Client: The target is a ChrR Cupin-like domain-containing protein from Gammaproteobacteria: MTTHTFDDHNIRWQKLGDFEHFTYYLFDVNIPLKTVDFIVKFDPNQSIFLHRHRALTHTFVLQGEHRLYEPDGGLKEVRPVGSYTASPAGEPHREGGGAEGAVVVYSIRGEAGVLFEVLDDDFNIVGTLGLEDFAQLLAQQNSL

The starting binder is a nanobody, numbered sequentially along its chain: EVQLVESGGGLVQAGGSLRLSCVASGITLGLDIMAWYRQPPGNERDWVATIFLSSTNYADSVKGRFTVSRDNAKNTLYLQMNSLEPEDTATYYCWDFNRDIWGQGTLVTVSS

Consultant: All structures and binding effects discussed here come from computational prediction, not laboratory measurement.

Client: Should the binder mutant with D32→W and F97→N be considered a gain-of-binding variant?

Consultant: No, it is predicted to lose a great deal of binding. In the starting design, our reference, D32 in CDR1 hydrogen-bonds to the backbone of target D18, while F97 in CDR3 rests against target F19 and D120. The mutant cannot be placed reliably on the target, and neither change can be blamed alone.

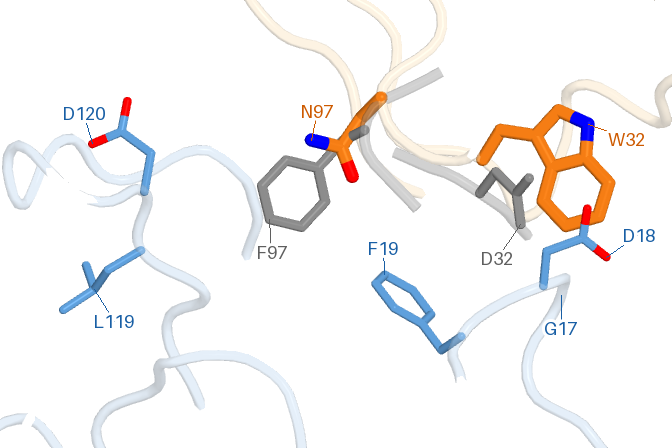
Binder changes D32→W and F97→N, with old side chains gray, new ones orange, and target residues including D18, F19 and D120 blue. In every panel, a dashed line is a polar contact in that particular model; a bond that most other predictions lack is treated as absent in the text.

Client: Is complex formation favoured or disfavoured by F52→I with F97→L?

Consultant: Disfavoured, in the model. In CDR2, F52 lies against target F19, G127, T128 and L129; isoleucine gives up F19 and T128 and picks up V118. Binder L97 meets target F49 instead of F19 and D120. Thinner cover over target F19 may outweigh the new hydrogen bonds elsewhere.

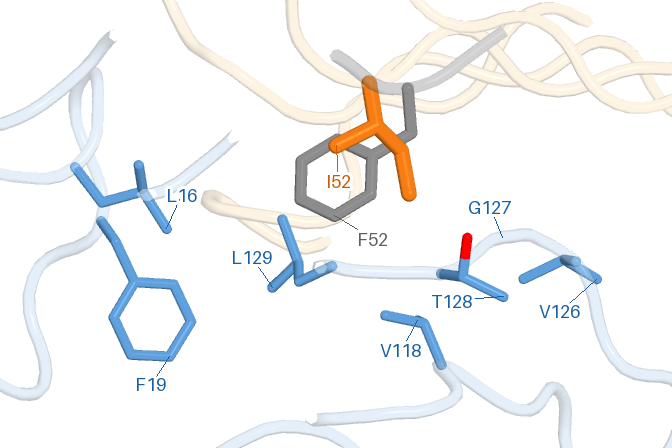
Binder change F52→I near target F19, V118, G127 and L129.

Client: What consequence does D32→N have for binding?

Consultant: Predicted binding becomes stronger, and this mutant becomes the reference. Binder D32 puts a negative charge beside target D18. Asparagine, similar in shape but neutral, keeps the backbone hydrogen bond and adds one to that aspartate's side chain, probably turning repulsion into attraction.

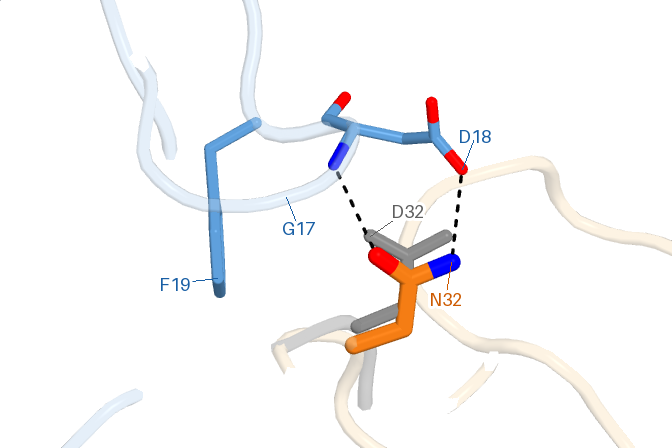
Binder change D32→N beside target G17, D18 and F19.

Client: Relative to the reference, would L53→W be expected to raise or lower binding?

Consultant: Lower it, most likely, and by a lot. L53 in CDR2 sits against target helix residues D133 and L137. Tryptophan also reaches target Q136, but binder S54 loses its backbone hydrogen bond to D133, suggesting that the bulky ring displaces the loop.

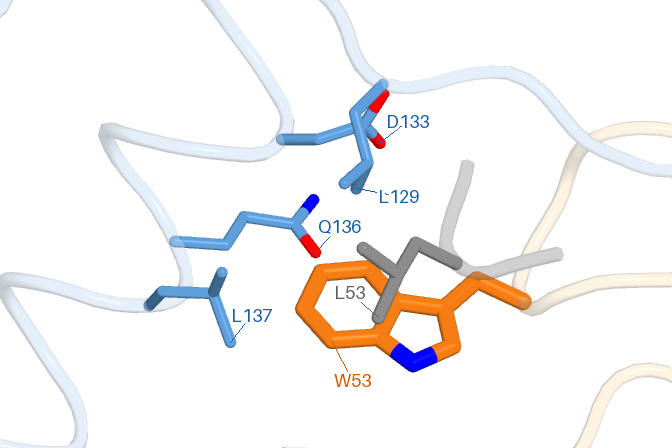
Binder change L53→W beside target D133, Q136 and L137.

Client: What's the predicted effect of N98→F?

Consultant: Negative, strongly so. Both side chains at this CDR3 position touch target D18 and F19, and only the contact between binder F52 and target T128 disappears. The contacts don't explain so large a drop.

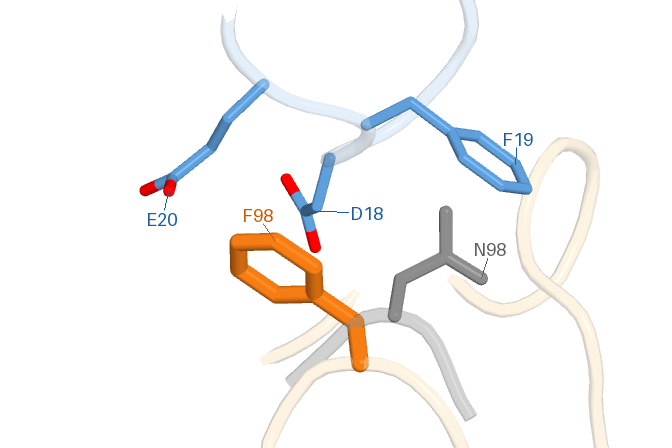
Binder change N98→F near target D18, F19 and E20.

Client: How's binding affected by L31→K with L53→H?

Consultant: It isn't, really, according to the prediction. Binder L31 leans on target L16 and G17, whereas lysine only grazes G17. Binder H53 likewise just brushes target L16, D133 and L137. New framework contacts, from Y37 to target D120 and W47 to target N124 and I125, may compensate. Neither change is kept.

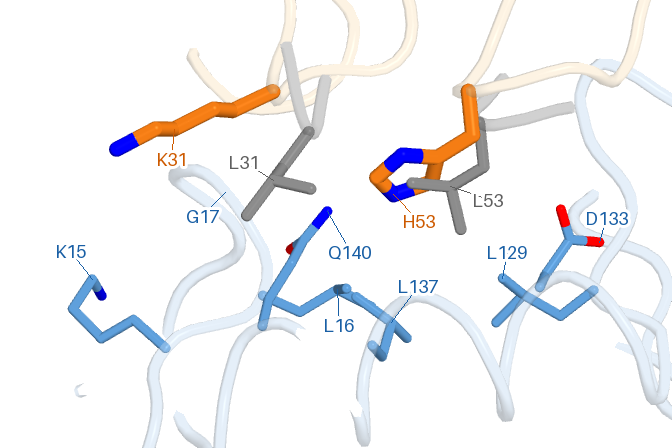
Binder changes L31→K and L53→H with target L16, G17, D133 and L137.

Client: Does S55→R with N98→D count as a gain-of-binding mutant?

Consultant: No, it loses predicted binding. In CDR2, arginine trades serine's hydrogen bonds to target T128 for a salt bridge with target D133. Binder D98 gains a hydrogen bond to the backbone of target D18, but binder F52 loses target F19 and G127. The new polar contacts may not repay what is lost.

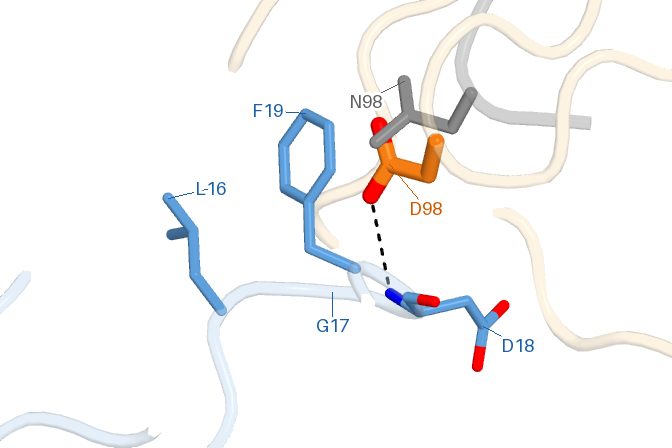
Binder change N98→D near target G17, D18 and F19.

Client: Do I33→A and S55→T together favour or disfavour the complex?

Consultant: They heavily disfavour it, the model suggests. I33 in CDR1 fits against target F19, V118 and V126, while alanine scarcely reaches F19 and V126. Binder T55 bonds to the side chain of target T128 but no longer its backbone. Lost hydrophobic contact is a plausible cause, though both changes could contribute.

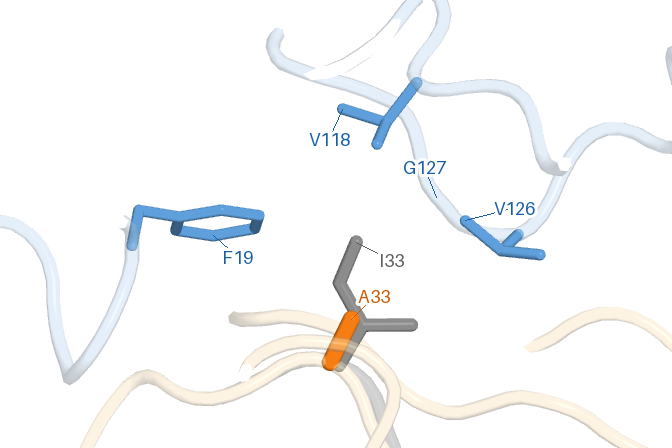
Binder change I33→A facing target F19, V118 and V126.

Client: What do I33→V and S54→D do to binding?

Consultant: Computed binding becomes weaker. The shorter valine loses target V118. Binder S54 hydrogen-bonds to target D133 through backbone and side chain; aspartate makes neither bond, perhaps because the two acids repel.

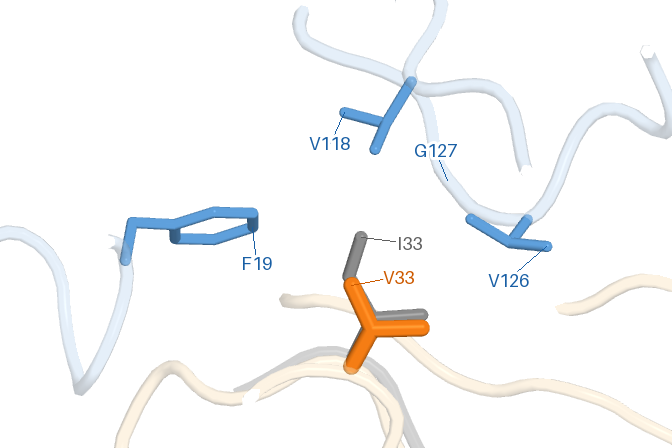
Binder change I33→V facing target F19, V118 and V126.

Client: Would I33→L with N57→I be expected to raise or lower binding against the reference?

Consultant: Raise it, most likely, and both join N32 in the new reference. Binder L33 keeps target V118 and V126 but lets go of F19. In CDR2, N57 has no stable contact, whereas I57 settles on target G127. Binder T50, S54 and S55 gain hydrogen bonds involving backbone atoms with target V126, Q136 and D133 respectively, while contacts with target T128 fall away. The loop may seat better, but neither change earns the credit alone.

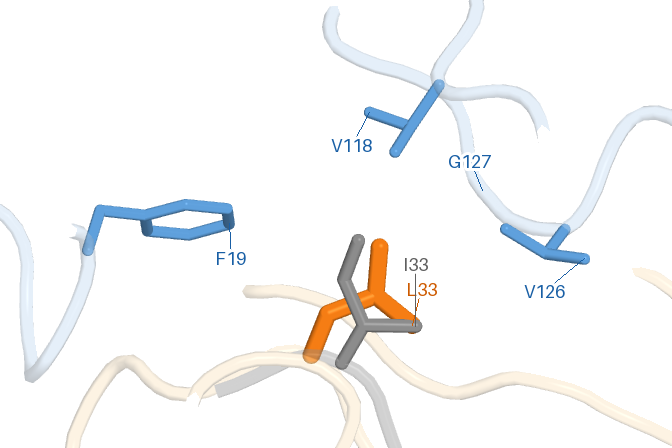
Binder change I33→L with target F19, V118, V126 and G127.

Client: What's the effect of F52→W with D100→G?

Consultant: Negative, as modelled. Binder F52 now touches target F19 and L129, and tryptophan adds L16, V118, G127 and T128. Yet binder S55 loses its hydrogen bonds to target D133, possibly the price of the larger ring. CDR3 position 100 has no lasting contact either way, though glycine could loosen that loop.

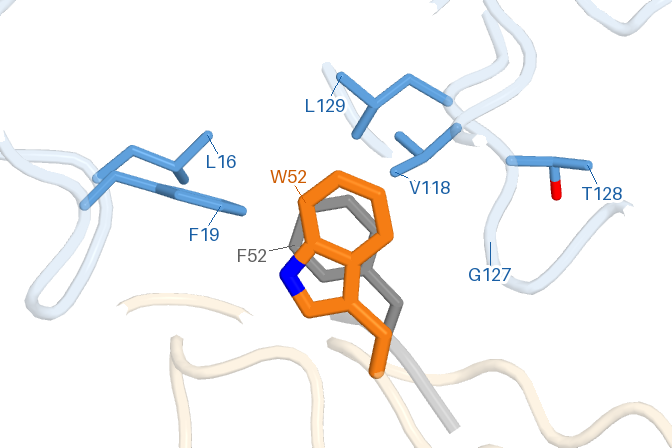
Binder change F52→W among target L16, F19, V118 and L129.

Client: How's binding affected by S54→T?

Consultant: Hardly at all, in the prediction, so the reference stays. Threonine retains a hydroxyl and serine's hydrogen bonds to target D133 and Q136. Its extra contact with Q136 brings no evident benefit.

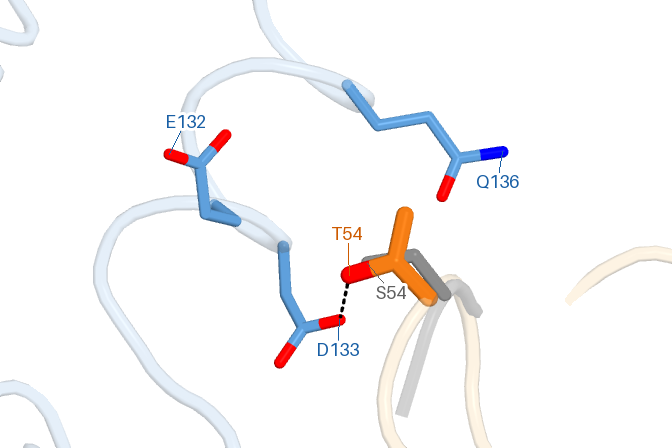
Binder change S54→T beside target E132, D133 and Q136.

Client: Should S54→H be considered a gain-of-binding change?

Consultant: No, it is predicted to be neutral, and serine stays. Histidine loses the side-chain bond to target D133, lies against target E132 and D133, and preserves both backbone hydrogen bonds. Those may matter more than the hydroxyl.

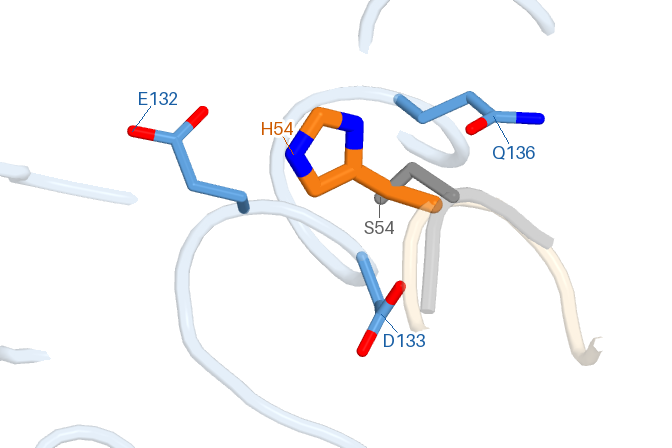
Binder change S54→H beside target E132, D133 and Q136.

Client: Is complex formation favoured or disfavoured by L53→D?

Consultant: Strongly disfavoured, by the model. Aspartate still touches target D133 and L137, but probably pays for putting a negative charge between an acid and a hydrophobic side chain. Binder S54 also loses its backbone bond to target Q136.

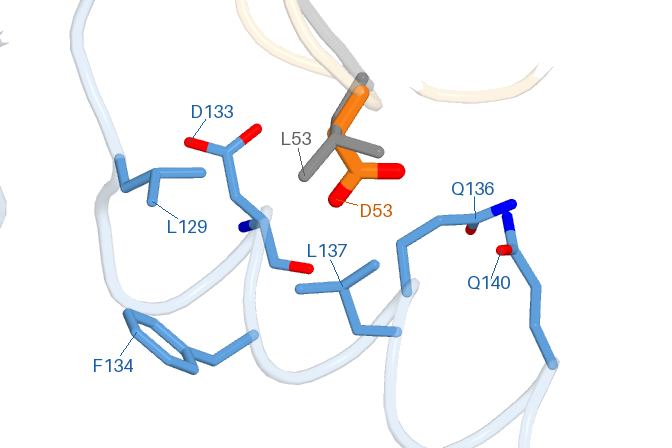
Binder change L53→D near target D133, Q136 and L137.

Client: What consequence does S55→H have?

Consultant: Binding is predicted to become much weaker. Histidine keeps a side-chain bond to target D133 and adds bonds to target T128, but serine's backbone bond to D133 goes, and binder I57 leaves target G127. A small residue seems to fit this spot better.

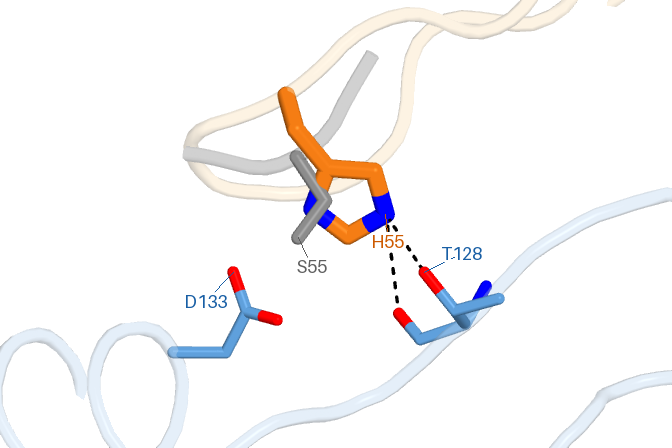
Binder change S55→H with target T128 and D133.

Client: Would L53→N with I57→H be expected to raise or lower binding?

Consultant: Lower it sharply, most likely. Binder N53 hydrogen-bonds to target D133 but abandons L137, while binder H57 leaves target G127 to bond with T128. Polar contacts appear to be a poor exchange for the packing, though the two changes cannot be separated.

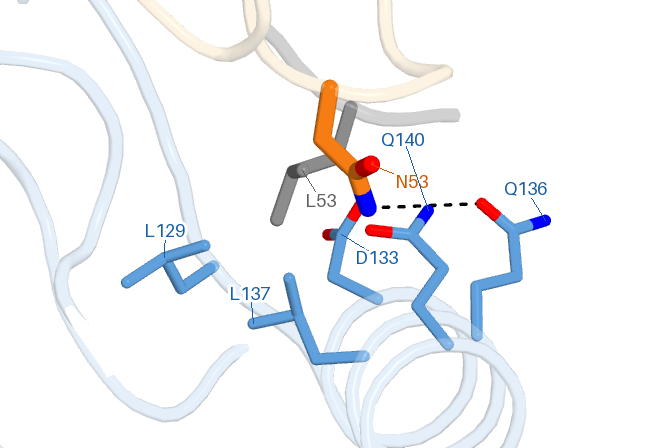
Binder change L53→N near target D133, Q136 and L137.

Client: Which design comes out best overall?

Consultant: The one carrying D32→N, I33→L and N57→I, with a confidently modelled interface and far better predicted binding than the start: EVQLVESGGGLVQAGGSLRLSCVASGITLGLNLMAWYRQPPGNERDWVATIFLSSTIYADSVKGRFTVSRDNAKNTLYLQMNSLEPEDTATYYCWDFNRDIWGQGTLVTVSS

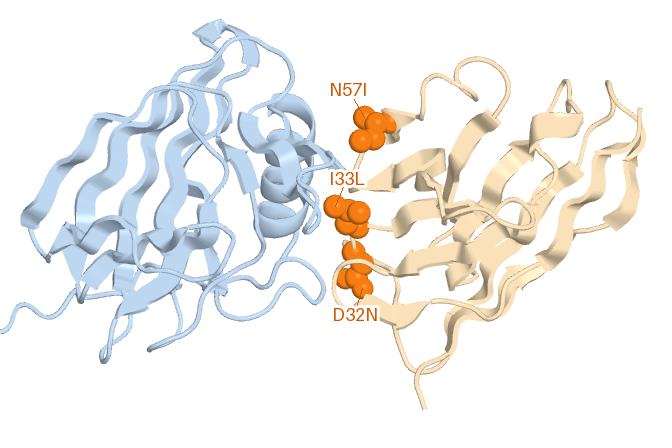
The whole final complex, with the target pale blue, the binder pale orange, and binder N32, L33 and I57 as orange spheres.

Client: What does this target want from a binder?

Consultant: Around target D18, the predictions favour a neutral hydrogen-bonding residue at binder position 32 and asparagine at 98, alongside a salt bridge from binder R99. Over target F19, V118 and V126 to L129, they favour hydrophobic cover from binder L33, F52, I57 and F97, although that evidence comes from paired changes. Against the target helix bearing D133, they favour leucine at binder 53, a small serine at 55 and intact backbone hydrogen bonds; position 54 accepts serine, threonine or histidine.

They argue against acids at binder 32, 53 and probably 54, and against tryptophan at 53, histidine at 55 or phenylalanine at 98. Shrinking 33 or replacing the phenylalanines at 52 and 97 also looks unfavourable. Extra contacts alone do not ensure better predicted binding, especially when they cost CDR2 its hydrogen bonds to target D133.